Student: How does a small helical binder cover a broad, greasy patch while accommodating the lysines and glutamates around its rim? That is the problem posed by this site on a DUF4403 family protein from Antarcticibacterium.

The target, possibly one domain of the protein: MENWVHDNIDINLPVKIGFDVLENVLRERMVGETFQVEKENGDVTKYAEVLNVRLGSSMEEGYDLSVELTFNSLMTLYKNKTAGILFHAAIDFNEVDQNLEVGDFKIKGTSNNWLMNKTIETVANKIIYGKLKKNMKVDFRPHLEPQLTKLNEKLATSMQAGDGVYLSGEMEEVHIREFRTGREAIYLVLKIRGATGVEIKEINL

The starting minibinder: VLEKYDPENLTEEELLELVDVLAETDDEEEEDAYFEFFEKALEAAVEKGDAGIYPPVLIIPAIARKLRRENFFFSIFQ

Modelled complex:
């Protein structure tokens, strides 16, 4: 690649992702799934079935996000009884490490009948904290790097942008500068640095 | 740890002690023993008419297992 283009791209690109978009992804993955245990003999014990998942901003002071999981009991003595668990999460973004962590969380039960909400809260806070704490972290680098690589593959071979018009170059860096939660969406800013140029190989009047 | 406890005569304090141990258990085979124990405890508690504290100790750990297997928090940001 000829090096006629130098470090002329520095973009701060705002990105908005609505909670409704994220919620639809969660529902697609979880609704209809079962919470179950498989025994050694191949038998399966099913305890509950997911009815719904909702995502939004937290109404709890000190927290950013809320996730509500609604489920239906499949346990013989509690068949077809519904309950819910409401997660409140405080989100910490670290620009240097390019990660997102849950700094703190709070869990409430939302059952009106067969489950004792105080017991749900006590057990959920113990179990979820103990078993999922390490999973409450997202590293953005593995997701951003492949996108940068794909873009650079196109730029390395001169991407046609129009009749006789070709883009080339190399993007050096993509990372998230800012991450915040709003009332209806998450908002972030992508910093993109590199070089790109245009070569006109034909002029057709 | 489970051999120290009687599922037919489990107090709420003992139940929460077992939940604390279960919370720190990473091995699914060890978890399976807790599911079996709590199922027995639920059956005994139903006969006594005081079973309401047992469904969460079965359902919640099953939720946690599924969320962990699917890497749930990671998938939100894809």
């Amino acid at each position: 690649m000829e090096n006629w283009v130098h470090d002329n791209i520095d973009i701060n690109l705002p990105v908005k992702i609505g909670f409704d978009v994220l919620e639809n992804v969660l529902r697609e993955r979880m609704v209809g799934e079962t919470f179950q245990v498989e025994k050694e003999n191949g038998d399966v014990t099913k305890y509950a079935e997911v009815l719904n998942v909702r995502l939004g901003s937290s109404m709890e002071e000190g927290y950013d996000l809320s996730v509500e999981l609604t489920f239906n009991s499949l346990m013989t003595l509690y068949k077809n009884k519904t309950a819910g668990i409401l997660f409140h999460a405080a989100i910490d973004f670290n620009e240097v490490d390019q990660n997102l962590e849950v700094g703190d969380f709070k869990i409430k039960g939302t059952s009106n009948n067969w489950l004792m909400n105080k017991t749900i809260e006590t057990v959920a806070n113990k179990i979820i904290y103990g078993k999922l704490k390490k999973n409450m972290k997202v590293d953005f680098r593995p997701h951003l790097e492949p996108q940068l690589t794909k873009l650079n593959e196109k730029l390395a071979t001169s991407m046609q942008a129009g009749d006789g018009v070709y883009l080339s170059g190399e993007m050096e860096e993509v990372h998230i500068r800012e991450f915040r939660t709003g009332r209806e969406a998450i908002y972030l800013v992508l910093k993109i640095r590199g070089a790109t140029g245009v070569e006109i190989k034909e002029i057709n009047l | 740890v489970l051999e120290k406890y009687d599922p037919e005569n489990l107090t709420e304090e003992e139940l929460l002690e077992l939940v604390d141990v279960l919370a720190e258990t990473d091995d699914e085979e060890e978890e399976d023993a807790y599911f079996e124990f709590f199922e027995k405890a639920l059956e005994a508690a139903v006969e006594k008419g005081d079973a309401g504290i047992y469904p969460p100790v079965l359902i919640i750990p099953a939720i946690a297992r599924k969320l962990r297997r699917e890497n749930f928090f990671f998938s939100i940001f894809q």

Tutor: Every structure and binding outcome here is computed, not measured. Each trial compares one mutation with the parent, the best design so far.

Student: Binder I59, in helix 3, packs against target F71 and M75. Is I59S expected to increase affinity?

Tutor: No, a large decrease is expected. Serine only grazes target Y47, M75 and W114, and the F71 contact goes. A small polar group probably leaves this hydrophobic space underfilled.

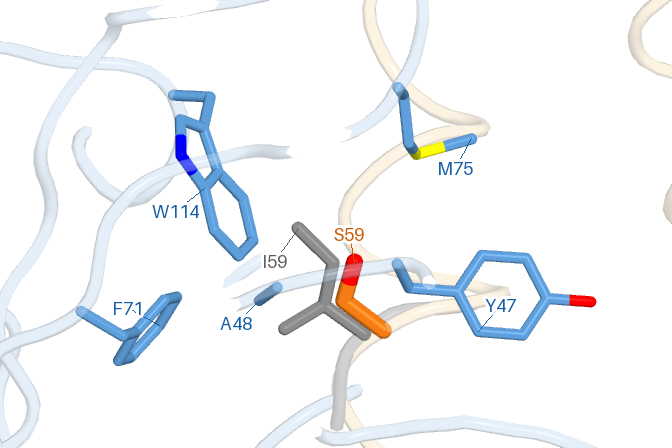
I59S near target Y47, F71, M75 and W114, with the old side chain gray, the new one orange and target residues blue. In every panel, a dashed line is a polar contact in that particular model; the text counts only contacts that most of the models share.

Student: Binder F72, in the tail after helix 3, rests on target L26 and M30. True or false: F72W would outperform the parent.

Tutor: False, the predictions have them about tied. Tryptophan keeps target M30 and trades L26 for R29, so the larger ring seems to exchange one surface for another.

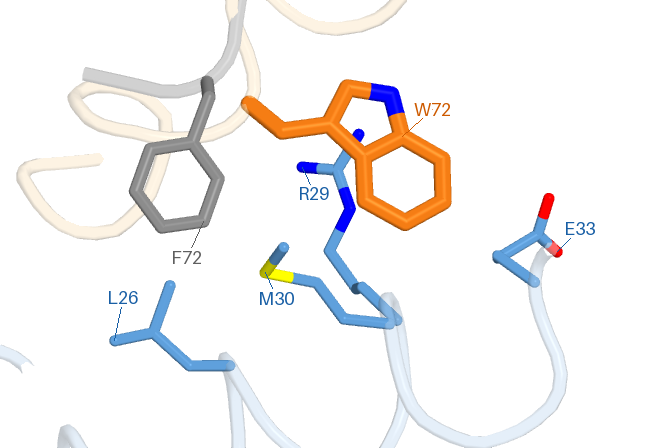
F72W beside target L26, R29, M30 and E33.

Student: Binder K66, in helix 3, lies against target F35 and forms a salt bridge with E33. Is the binder improved by K66P?

Tutor: It appears not; predicted binding worsens greatly, and the variant cannot be placed reliably. Proline removes the charge and lacks the backbone NH a helix needs; either could be responsible.

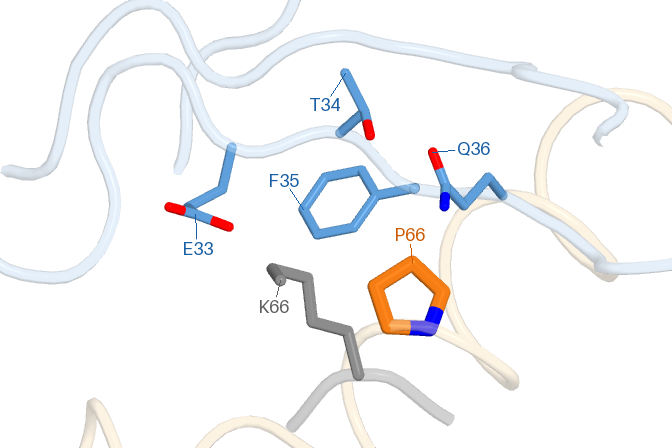
K66P laid onto the parent's pose, near target E33, T34, F35 and Q36.

Student: Binder P55, at the start of helix 3, touches target M75, Y78 and L115. Does binding get worse or better with P55S?

Tutor: Much worse, the prediction says. Serine keeps target M75 and Y78 but loses L115. Proline's nonpolar ring probably suits these neighbors better, and its rigidity may help set up the helix.

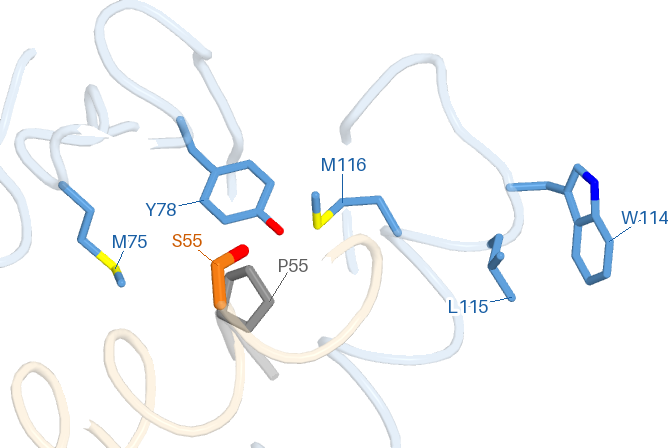
P55S among target M75, Y78, W114 and L115.

Student: Binder A62, in helix 3, sits against target F35 and Y47. Is A62I expected to raise affinity?

Tutor: No, a decrease is expected. Isoleucine adds target Q36 and V37, but other contacts lapse, including binder I63 with target L69. The extra bulk may push neighboring side chains out of place.

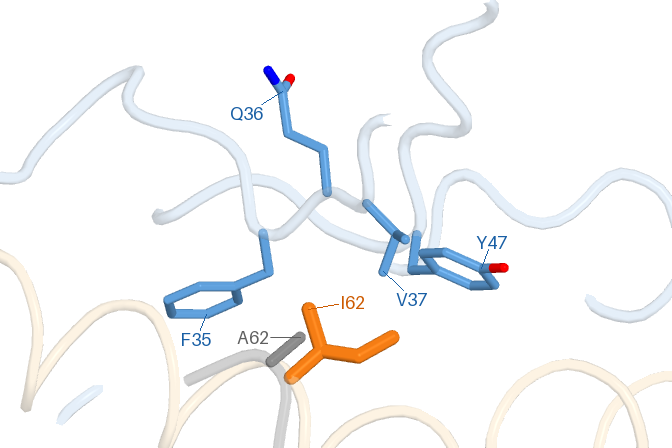
A62I next to target F35, Q36, V37 and Y47.

Student: Binder A51, in a loop, just brushes target Y78. True or false: A51F would beat the parent.

Tutor: False, a near tie is predicted. The ring does settle against target L77 and Y78, while contacts shuffle elsewhere. The contacts don't reveal why this brings no gain.

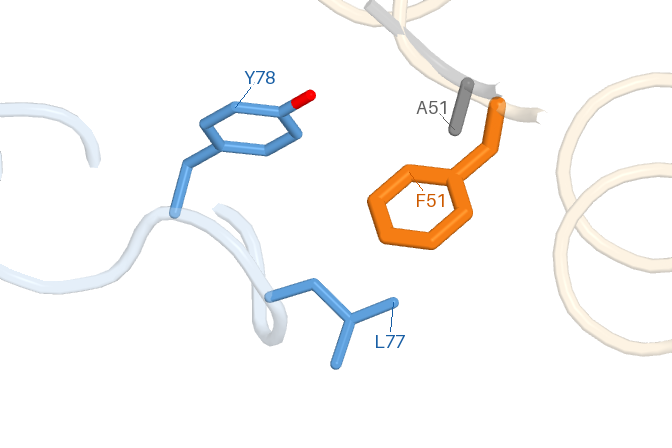
A51F with target L77 and Y78.

Student: Binder D32, in helix 2, has only glancing contact with target V37 and E38. Does D32H improve the binder?

Tutor: It appears not; modelled binding worsens, although histidine forms a hydrogen bond to the backbone of target E38. The local contacts leave the drop unexplained.

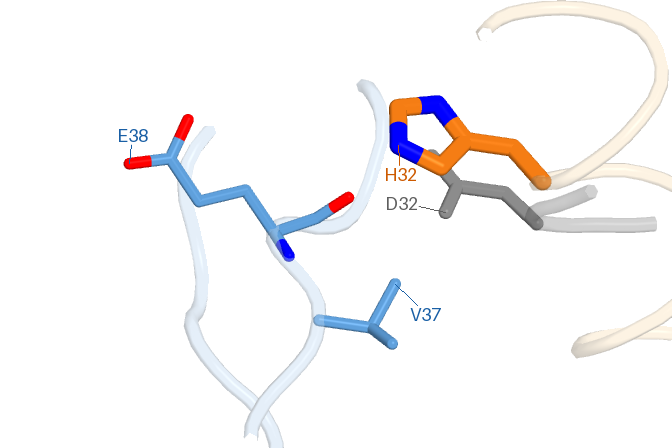
D32H by target V37 and E38.

Student: Binder E36, also in helix 2, has no lasting contact with the target. Is binding worse or better with E36D?

Tutor: Most likely neither, by the prediction. Aspartate forms a salt bridge with target K39, but a charge pair at the rim may barely repay the cost of shedding water.

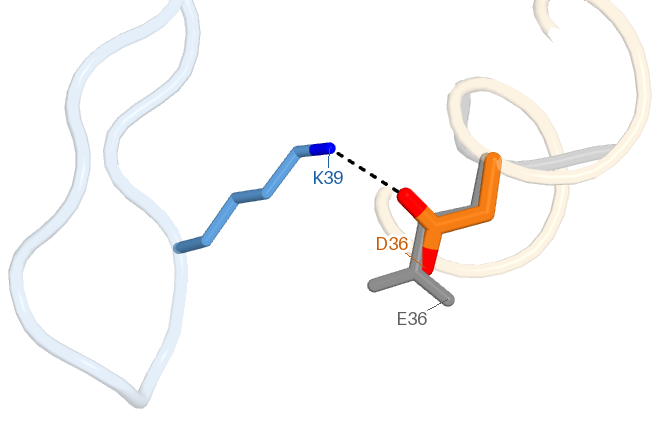
E36D and target K39.

Student: Binder L22, in helix 1, packs against target I127 and K131, and its backbone hydrogen-bonds to that lysine. Should we expect higher affinity from L22G?

Tutor: No, a decrease is expected. The hydrogen bond survives, but the packing disappears. That suggests the side chain matters, though glycine may also loosen the helix.

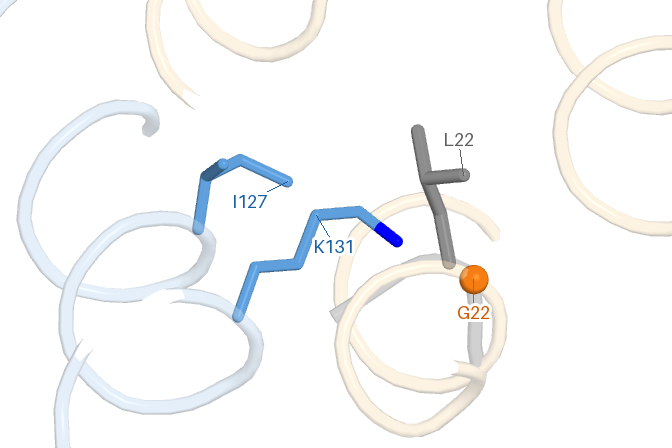
L22G facing target I127 and K131.

Student: Binder F35, in helix 2, leans on target V37 and Y47. True or false: F35Y would outperform the parent.

Tutor: False, it is predicted to underperform. Tyrosine keeps target V37 but loses Y47. Perhaps the ring must shift to accommodate its hydroxyl.

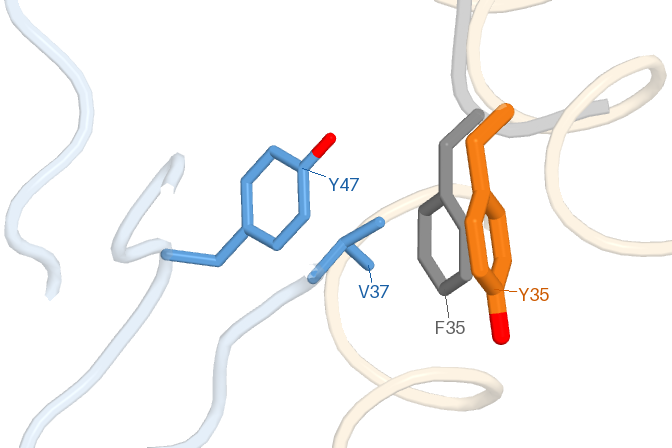
F35Y alongside target V37 and Y47.

Student: Binder R68, late in helix 3, touches target L132. Is the binder improved by R68L?

Tutor: It appears not; computed binding is far worse. Leucine meets target N135 and M136 instead, the whole pose shifts, and binder D20 loses its salt bridge to target K126. Arginine may help position the binder, its chain covering leucine while its tip stays in water.

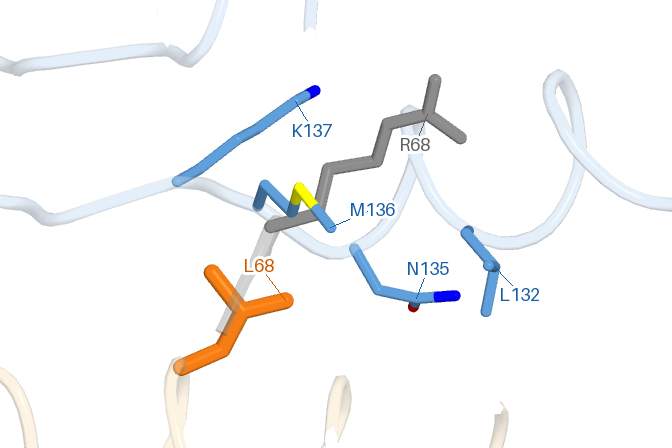
R68L with the old binder laid onto the new pose, near target L132, N135, M136 and K137.

Student: Binder I53, in the loop before helix 3, skims target M116 and T119. Does I53E make binding worse or better?

Tutor: Most likely neither, as modelled. Glutamate still only skims target T119. The position is probably exposed enough to tolerate a charge.

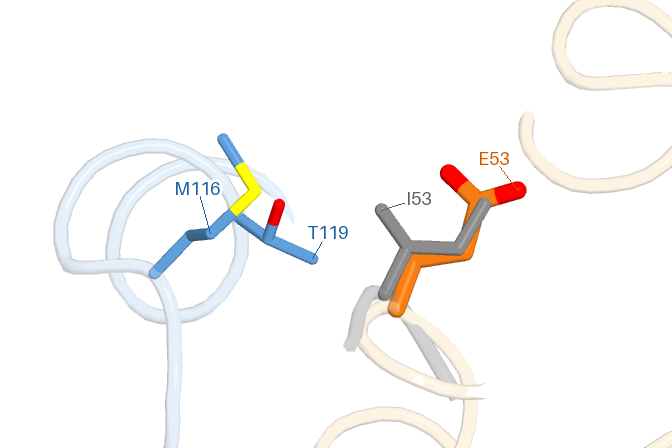
I53E near target M116 and T119.

Student: Binder I60, in helix 3, nestles among target I85, V123, A124 and I127. Is an affinity increase expected from I60T?

Tutor: No, a large decrease is expected, and no trustworthy binding arrangement emerges. Threonine is branched like isoleucine, but it is smaller and would bring a hydroxyl into nonpolar surroundings, probably a poor trade.

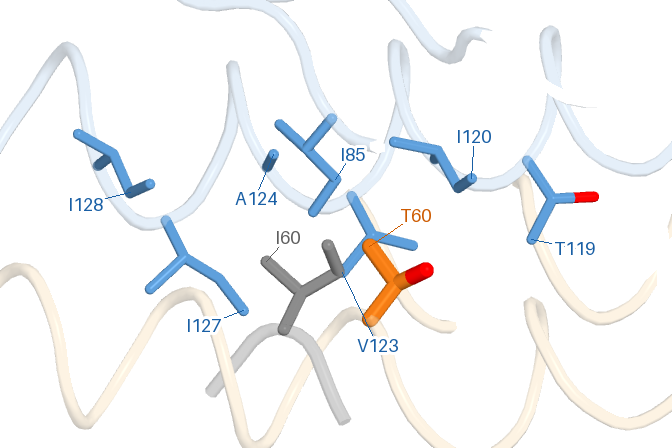
I60T amid target I85, V123, A124 and I127.

Student: Binder I76, in the tail, touches target L26. True or false: I76M would do better than the parent.

Tutor: True, it is predicted to outperform it, and becomes the new parent. Methionine keeps target L26 and adds L22, V25 and L55. Its longer, flexible chain seems to reach into a hydrophobic recess that branched isoleucine only borders. Contacts elsewhere shift too, so the gain may not be wholly local.

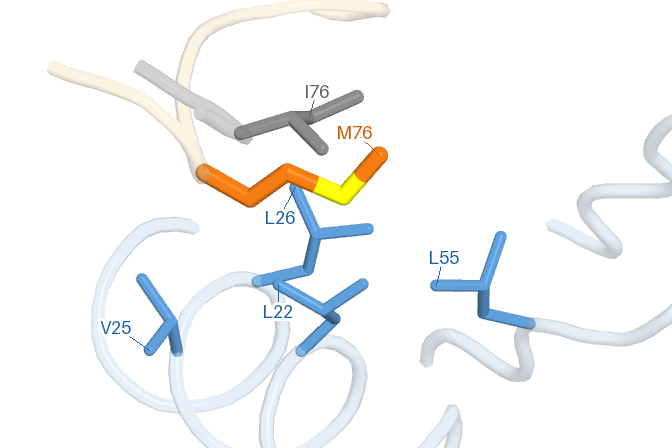
I76M among target L22, V25, L26 and L55.

Student: On that parent, binder L42 in helix 2 makes slight contact with target M75 and L77. Is the binder improved by L42Y?

Tutor: It appears so; predicted binding improves, and the mutation is kept. Tyrosine packs against target M75 and Y78 and hydrogen-bonds to the backbone of L77. This loop offers both greasy side chains and polar backbone, which plausibly suits a ring tipped with a hydroxyl.

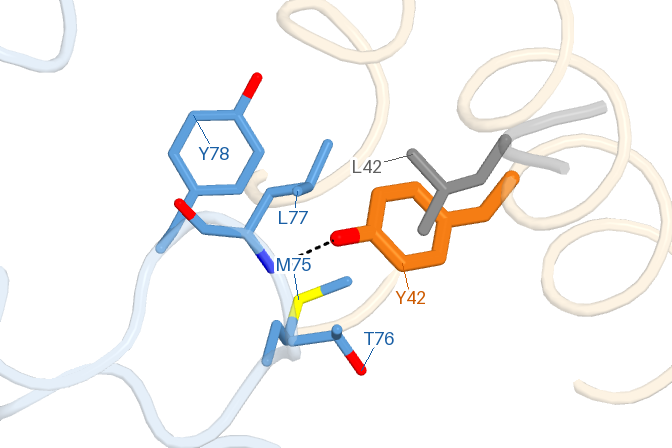
L42Y beside target M75, T76, L77 and Y78.

Student: Which design is best overall?

Tutor: The one carrying I76M and L42Y. It is predicted to bind far better than the start, with a confidently modelled interface.

Its sequence: VLEKYDPENLTEEELLELVDVLAETDDEEEEDAYFEFFEKAYEAAVEKGDAGIYPPVLIIPAIARKLRRENFFFSMFQ

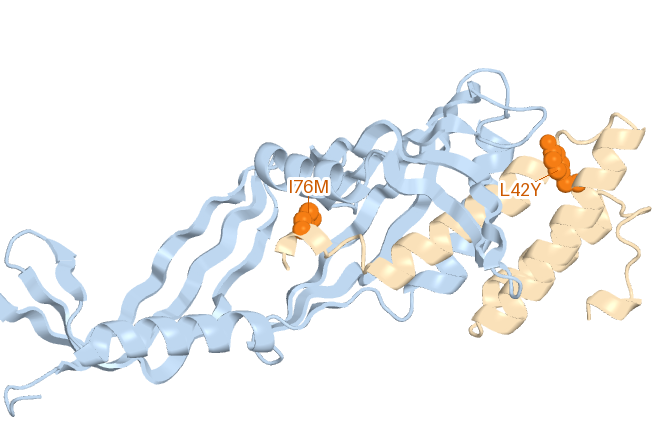
The final complex, with the target pale blue, the binder pale orange and the side chains that differ from the start as orange spheres.

Student: So what does this target want from a binder?

Tutor: The predictions favor a nonpolar face on binder helix 3: P55 against target M75 and Y78, I59 against F71 and M75, and I60 against V123, A124 and I127. Binder A62 does better small, while K66, paired with target E33, and R68 are best retained.

Around that core, they favor binder L22 on target I127, binder F35 on target V37 and Y47, and tyrosine at binder 42 for the target's M75 to Y78 loop. The tail presents aromatic rings, with either phenylalanine or tryptophan at 72, and benefits from flexible methionine at 76.

They disfavor small polar residues in the core, proline in place of K66, glycine at 22, histidine at 32 and a hydroxyl on ring 35. Binder positions 36, 51 and 53 tolerate the changes tried without benefiting, so a new contact alone is no reason to expect tighter binding.